The target is an NADP-dependent oxidoreductase domain-containing protein from Agaricomycetes incertae sedis: MPSRVPLLFGTATIGGAGHTAVRVSDTSSAQRLLDSYLNLGYKELDAARIYGDGTTEEALGKVSLRGGTVDTKILPMQPGDHSPAKLRATLDVSLKALHPHKIRILYLHAPDRSVPYIDTVRAINEFHKEGKFEEFGLSNYPAWDVVDIIHLCKENGFVQPTVYQG

The starting design is a 77-residue minibinder: GEPDLEYEYVPDQELPPGLKVRVVLDFALDDDDPHRLKPVRRIQVAPPSRHPVVVTLDENGDVVVRFGDDETVLPLN

A model of the two together, with the target as the first chain:
Amino acid sequence: MPSRVPLLFGTATIGGAGHTAVRVSDTSSAQRLLDSYLNLGYKELDAARIYGDGTTEEALGKVSLRGGTVDTKILPMQPGDHSPAKLRATLDVSLKALHPHKIRILYLHAPDRSVPYIDTVRAINEFHKEGKFEEFGLSNYPAWDVVDIIHLCKENGFVQPTVYQG
Amino acid sequence: GEPDLEYEYVPDQELPPGLKVRVVLDFALDDDDPHRLKPVRRIQVAPPSRHPVVVTLDENGDVVVRFGDDETVLPLN
């Protein structure tokens, strides 16, 4: 079978009018844009909590994914944001915004070095056990942190990152 | 056609093997035609790769994305 590019739809252009990077704000236009990609048999949308100043995830909740999936990311806006309580709060905002769609890949969007990585990945593993996402990813982490996090997850029997975006 | 858009990210770090390779494109609508996809605002290869992502238009005005030996045509007209 011919190989197709492993292409994801970057959704940062979809969201509320006037917000960061947003170019498509009405639901019917967003649906037509997504359908151009989904109708080719692709299924994977790439989002983040912070895209469109938070409005991207909300806009995606209003469209049909045609059987597709959504990936999202949690950026530490300030030190401590990767603490277990803060991660849970932010993840729950994303889940509510994306409803009825589920999260396939949950990324840590960038490192929060003020929180011990073991505490962060333990929390991620709890969310995984609760069924809040399917796969764990890392974004904008240097290679030594990726190695460290994989080792921590492996040593503790936690869900391991399988995807990197950076 | 149009000039090629080429993206290559060559990292100065080496990531562990086995991570999934993905190409992310941001899309926009044509300013003059809301049914028409404009090629890309942002191109990203994840994890980083020595293969460029090349984005061109073909004779029909469709976007052609190439990455290594892979090719995808997006119907933008």

The site centres on the target's strand from Leu7 to Gly10, which pairs with the backbone of binder Val23 and Leu25. Binder residues 13 to 20 reach the target's Ala143 helix and the stretch around Thr162. Binder residues 27 to 37 meet target Phe9, Arg23 and Leu33, and the binder's last strand lies along the target's N-terminus. All structures and binding changes here are computational predictions, not experimental observations. Mutations are always in the binder, and the partners they touch are in the target.

The first variant changes phenylalanine 27 to lysine, aspartate 70 to asparagine and threonine 72 to methionine. Phe27 rests on target Phe9, Asp70 lies along Ser3 to Val5, and Thr72 hydrogen-bonds to Val5 and Tyr42. Predicted affinity decreases sharply, and the starting design remains the parent sequence. No reliable binding pose emerges. A charge in place of an aromatic contact is a plausible cause, but the mutations cannot be separated.

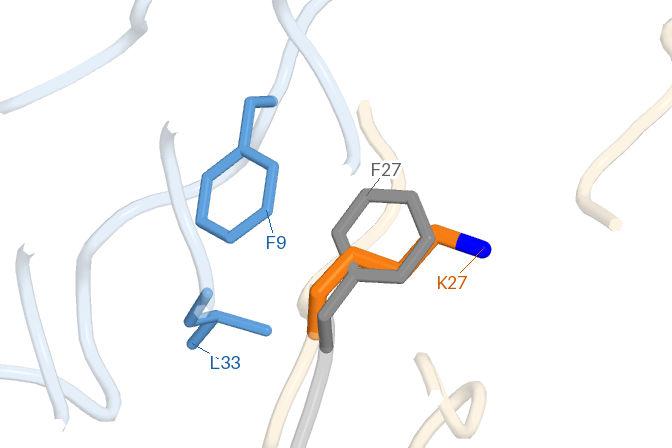
Phenylalanine 27 to lysine near target Phe9 and Leu33, with the old side chain gray, the new one orange and target residues blue. Throughout, dashed lines are the polar contacts of just the one model drawn; the text goes by what most predictions agree on, which may be fewer bonds.

Next come alanine 28 to valine, alanine 46 to serine and threonine 72 to aspartate. Ala28 touches target Arg23, Ala46 grazes Tyr164 and Gln165, and Thr72 bonds to Val5 and Tyr42. The modelled interface improves, and this becomes the parent sequence. Val28 and Ser46 keep the same partners, while Asp72 keeps the Val5 backbone bond and trades Tyr42 for Arg4. Binder Leu29 also gains target Arg32. An acid beside arginine and a larger nonpolar group at 28 may both help.

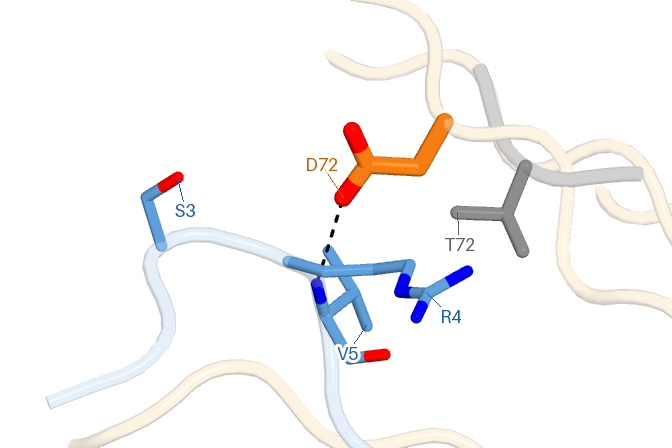
Threonine 72 to aspartate beside target Ser3, Arg4 and Val5, with the old binder overlaid on the new pose.

The third variant takes glutamine 13 to histidine, serine 46 to alanine and proline 75 to arginine. Gln13 hydrogen-bonds to the backbone of target Ala143, Ser46 skims Tyr164, and Pro75's backbone bonds to Tyr42. Predicted affinity is essentially unchanged, so the parent stays. His13 loses the hydrogen bond but meets Trp144, and Ala46 settles against Tyr164. Arg75 keeps the Tyr42 bond, which needs only backbone atoms.

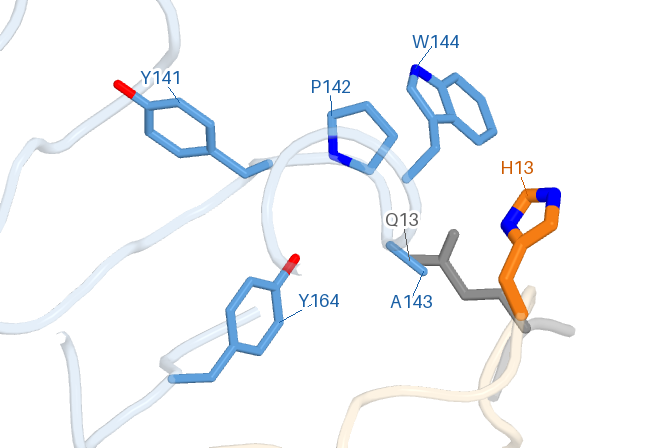
Glutamine 13 to histidine near target Pro142, Ala143 and Trp144.

Valine 23 to tyrosine is combined with aspartate 72 to arginine and proline 75 to tryptophan. Val23 sits against target Leu7, Asp72 against Arg4 and Val5, and Pro75 bonds to Tyr42. The modelled interaction gets weaker, and the variant is dropped. The binder shifts, with Tyr23 keeping the strand pairing but moving onto Val5, while Arg72 and Trp75 find no lasting partner. Repulsion from target Arg4 and the added bulk may contribute.

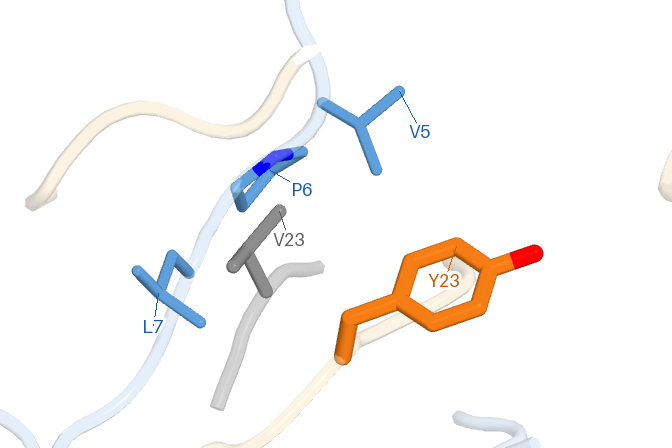
Valine 23 to tyrosine beside target Val5, Pro6 and Leu7.

The fifth variant changes glutamine 13 to isoleucine, glutamate 14 to alanine and leucine 37 to tyrosine. Gln13 bonds to target Ala143, which Glu14 only brushes, and Leu37 lies on Ser36 and Tyr37. This set is expected to reduce affinity greatly and is discarded. The binder cannot be placed with confidence, so a lost hydrogen bond or crowding at the helix remains conjecture.

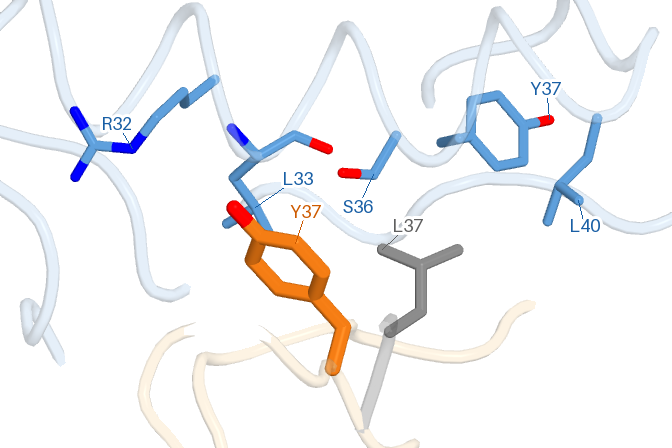
Leucine 37 to tyrosine near target Leu33, Ser36 and Tyr37.

Another variant takes lysine 20 to phenylalanine, phenylalanine 27 to tryptophan and proline 75 to leucine. Lys20 forms a salt bridge with target Glu135, Phe27 contacts Phe9, and Pro75 bonds to Tyr42. The modelled interface deteriorates severely, leaving the parent in place. There is no dependable pose to inspect. Tryptophan may be too large beside Phe9, though either companion could be responsible.

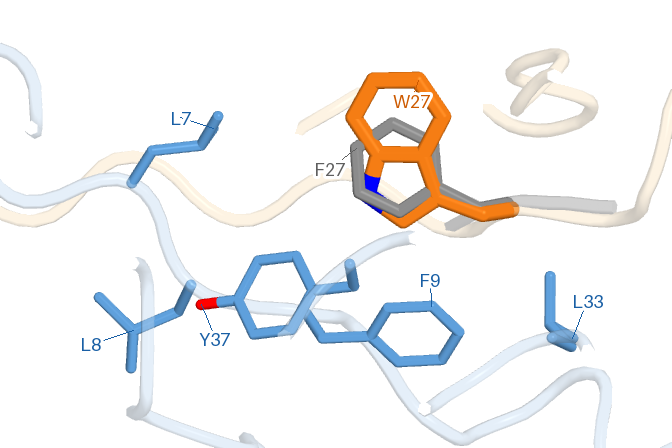
Phenylalanine 27 to tryptophan among target Leu7, Phe9, Leu33 and Tyr37.

Phenylalanine 27 to tyrosine is then paired with leucine 37 to tyrosine. Phe27 rests on target Phe9, and Leu37 on Ser36 and Tyr37. Predicted affinity decreases steeply, and neither is kept. Tyr27 retains Phe9, both tyrosines touch Leu33, and binder Arg22 and His35 lose polar contacts. Two larger, more polar side chains may crowd this nonpolar patch.

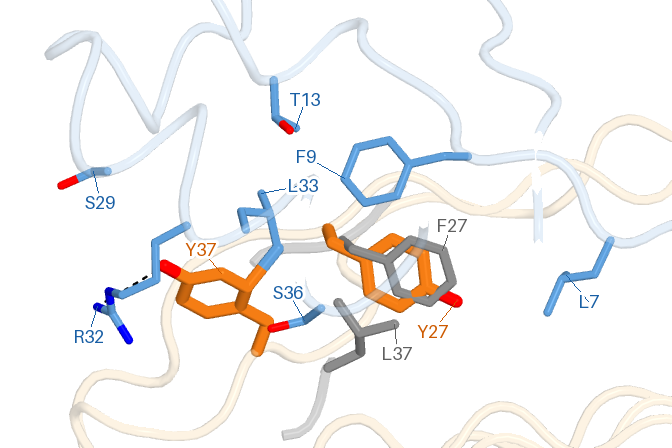
Phenylalanine 27 and leucine 37, each to tyrosine, around target Phe9, Leu33 and Ser36.

The eighth variant changes leucine 15 to glutamate and valine 21 to isoleucine. Leu15 touches target Ala143 and Tyr164, while Val21 hardly reaches Val5 and Pro6. The modelled interaction holds about level, and the parent stays. Glu15 largely disengages and binder Pro16 loses target Val147 and Ile150, but Ile21 gains Val5. These changes may offset each other.

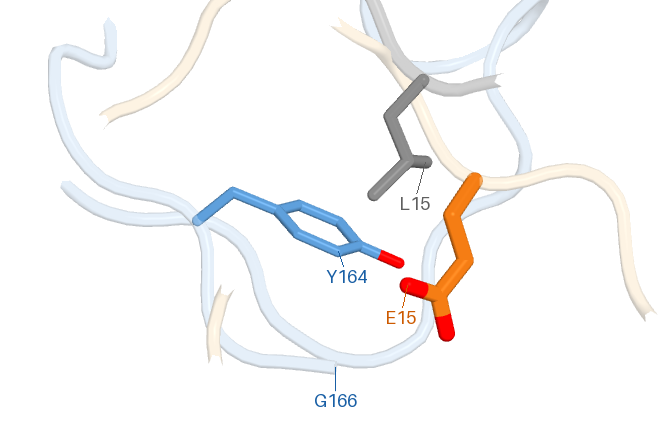
Leucine 15 to glutamate near target Tyr164 and Gly166, with the old binder overlaid on the new pose.

Next are arginine 22 to methionine, valine 23 to lysine and leucine 29 to tryptophan. Arg22 forms salt bridges with target Glu44 and Asp71, Val23 contacts Leu7, and Leu29 lies on Arg32 and Leu33. A large decrease in predicted affinity follows, and the set is dropped. No trustworthy pose is found. Lysine beside the nonpolar Leu7 is one suspect, and bulk at 29 another.

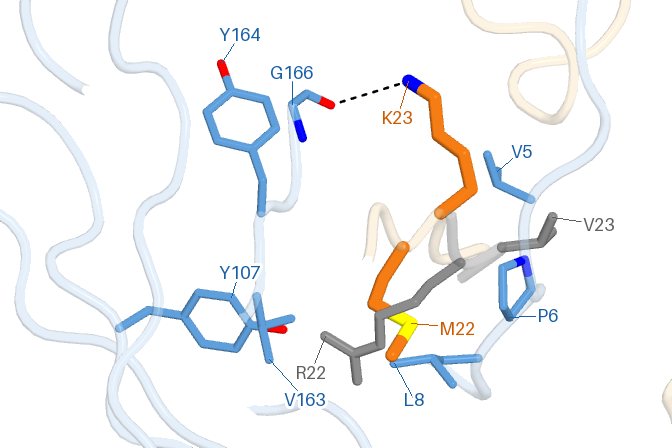
Arginine 22 to methionine and valine 23 to lysine near target Pro6, Leu8, Tyr107 and Val163.

The tenth variant takes glycine 18 to alanine and arginine 22 to asparagine. Gly18 grazes target Thr162, and Arg22 has its salt bridges and a hydrogen bond to Tyr107, but sits near the like-charged Arg104. Predicted affinity hardly moves, and the parent is retained. Ala18 stays peripheral. Asn22 rests on Pro6 and Leu8 without those polar links, while binder Gln13 and Leu15 gain contacts. The salt bridges appear dispensable, perhaps because the repulsion leaves with them.

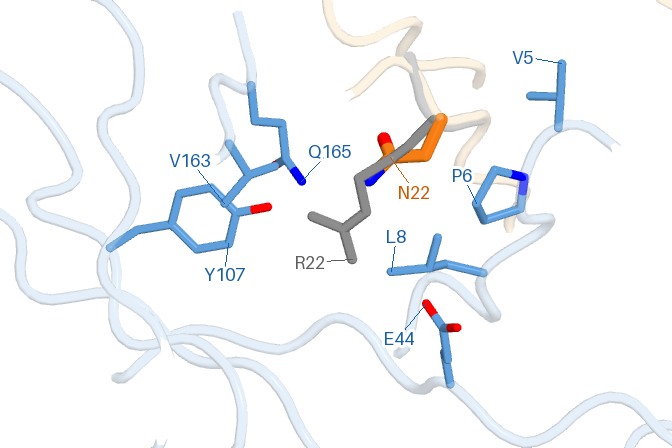
Arginine 22 to asparagine among target Pro6, Leu8, Glu44 and Tyr107.

Leucine 25 to methionine comes with leucine 29 to arginine and leucine 76 to tyrosine. Leu25 touches target Leu7, Leu29 meets Arg32 and Leu33, and Leu76 skims Leu7 and Leu40. The modelled interaction gets much weaker, so none carries forward. Met25 preserves the strand pairing, but the binder shifts, Tyr76 has no stable partner, and Arg29 sits near target Arg32. That repulsion could be part of the cause.

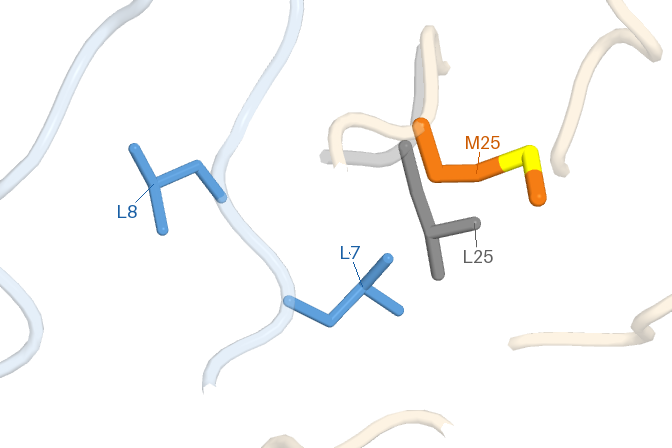
Leucine 25 to methionine beside target Leu7 and Leu8.

The twelfth variant changes glutamine 13 to glutamate, glutamine 44 to methionine and serine 46 to alanine. Gln13 bonds to target Ala143, and Gln44 and Ser46 lightly brush Gln165. No appreciable change in affinity is expected, and the parent stands. Glu13 loses the hydrogen bond and meets Trp144, Met44 makes a backbone bond with Gly166, and Ala46 touches Tyr164. The gains may only balance the loss.

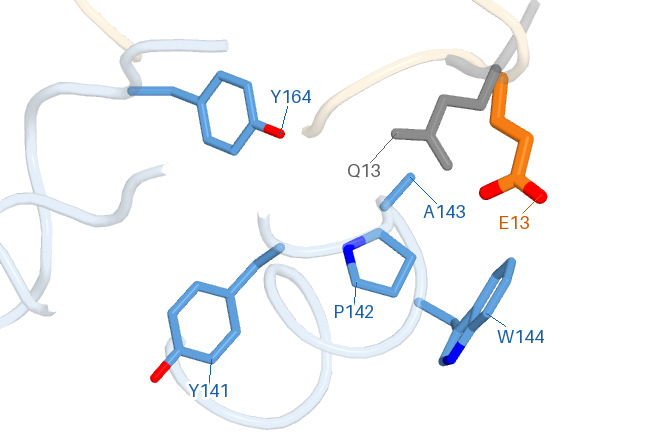
Glutamine 13 to glutamate near target Pro142, Ala143 and Trp144.

Valine 21 to aspartate is tried with aspartate 62 to asparagine. Val21 grazes target Val5 and Pro6, and Asp62 has no regular partner. Predicted affinity increases, and both enter the parent sequence. Neither new residue adds a contact, although binder Leu15 regains target Val146. The contacts do not clearly explain this result.

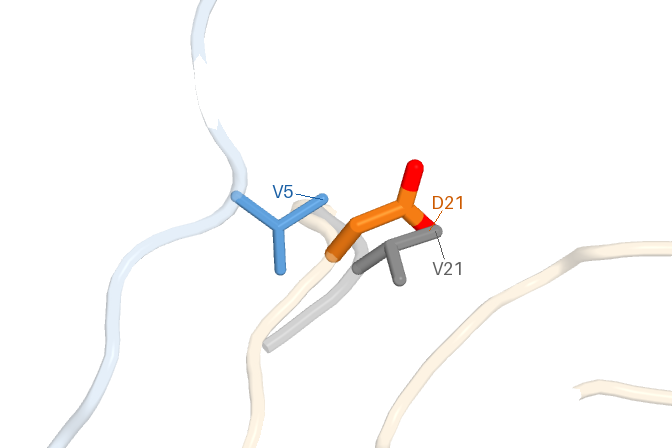
Valine 21 to aspartate beside target Val5.

The next variant takes leucine 19 to isoleucine, aspartate 21 to glutamate and leucine 74 to aspartate. Leu19 lies on target Thr162 and Val163, Asp21 skims Val5 and Pro6, and Leu74 contacts Arg4 and Leu7. The modelled interface deteriorates greatly, and the variant is set aside. Ile19 adds Ile150 and Tyr164, Glu21 stays marginal, and Asp74 disengages as the binder shifts. Losing nonpolar cover for target Leu7 is a likely contributor.

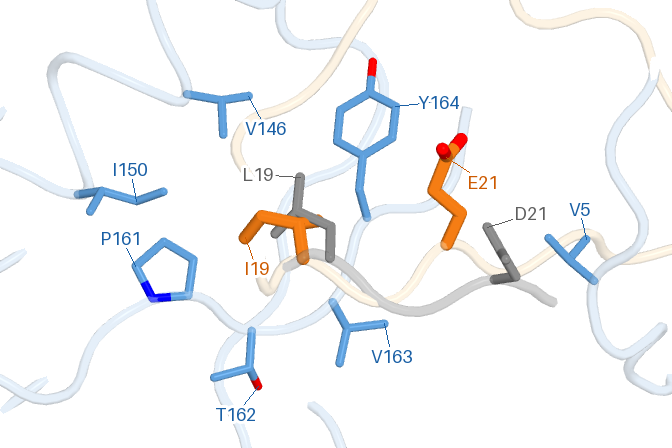
Leucine 19 to isoleucine and aspartate 21 to glutamate near target Val5, Ile150, Thr162 and Tyr164.

Valine 28 to alanine is paired with phenylalanine 67 to methionine. Val28 touches target Arg23, and Phe67 touches Val5. The pair is expected to reduce affinity and is not kept. Both positions retain their partners and Met67 adds Pro6, but binder Phe27 loses target Leu7 and binder Leu29 loses target Arg32. The Arg32 contact first appears alongside Val28, so valine may help seat this strand, though its effect is not isolated.

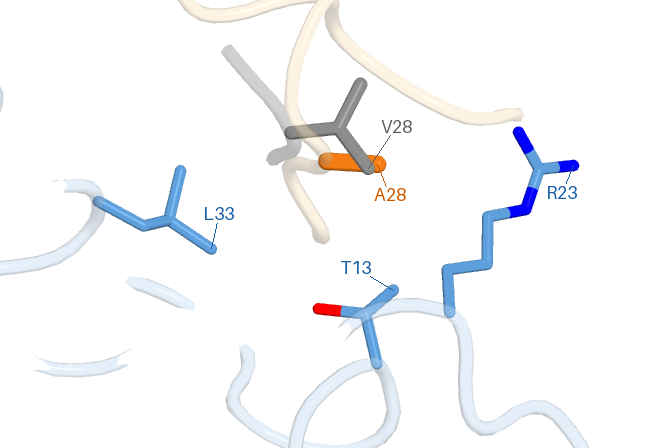
Valine 28 to alanine near target Thr13, Arg23 and Leu33.

The sixteenth variant changes lysine 20 to histidine, leucine 74 to phenylalanine and asparagine 77 to phenylalanine. Lys20 pairs with target Glu135 but lies near Arg104, Leu74 contacts Arg4 and Leu7, and Asn77 brushes Leu40. The modelled interaction gets stronger, and all three are kept. His20 retains a backbone bond to Thr162 while shedding both the salt bridge and the repulsion. Phe74 spans Ser3, Leu7 and Tyr42, and Phe77 remains peripheral. Broader aromatic packing and less charge near Arg104 may both contribute.

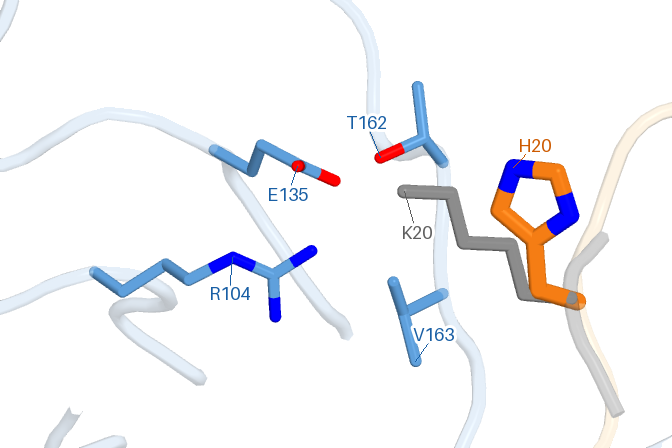
Lysine 20 to histidine among target Arg104, Glu135, Thr162 and Val163.

This variant is the best overall, with predicted affinity far above the start and a confidently modelled interface: GEPDLEYEYVPDQELPPGLHDRVVLDFVLDDDDPHRLKPVRRIQVSPPSRHPVVVTLDENGNVVVRFGDDEDVFPLF

It carries His20, Asp21, Val28, Ser46, Asn62, Asp72, Phe74 and Phe77.

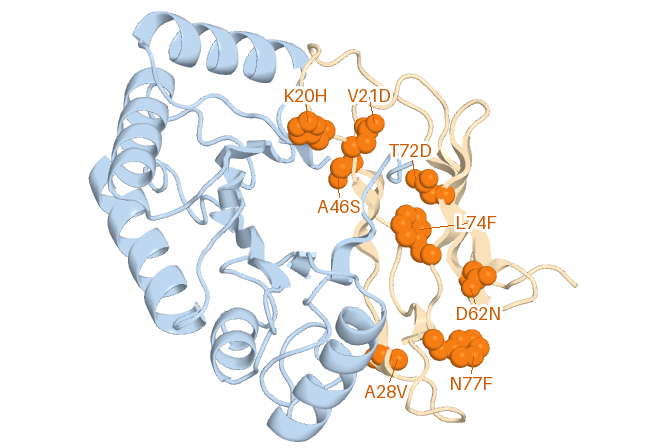
The final complex, with the target pale blue, the binder pale orange and side chains that differ from the start as orange spheres.

The predictions favor a binder that pairs its backbone with target Pro6, Leu8 and Gly10 through positions 23 and 25, and surrounds that strand with nonpolar side chains. Binder Val23, Leu25 and Phe74 cover target Leu7, binder Phe27 meets target Phe9, and binder Leu29 and Leu37 line the neighboring helix. The favored combinations also include valine at 28, aspartate at 21, aspartate at 72 by the target's N-terminus, and histidine at 20 against target Thr162. Binder positions 13, 15 and 22 contact the target but tolerate some substitutions.

The predictions disfavor combinations that put charge at binder positions 23, 27 or 74, arginine at 29 or 72 near the target's own arginines, or larger aromatic side chains at 23, 27, 29 or 37. Because every variant carries several mutations, each single-position preference remains an inference.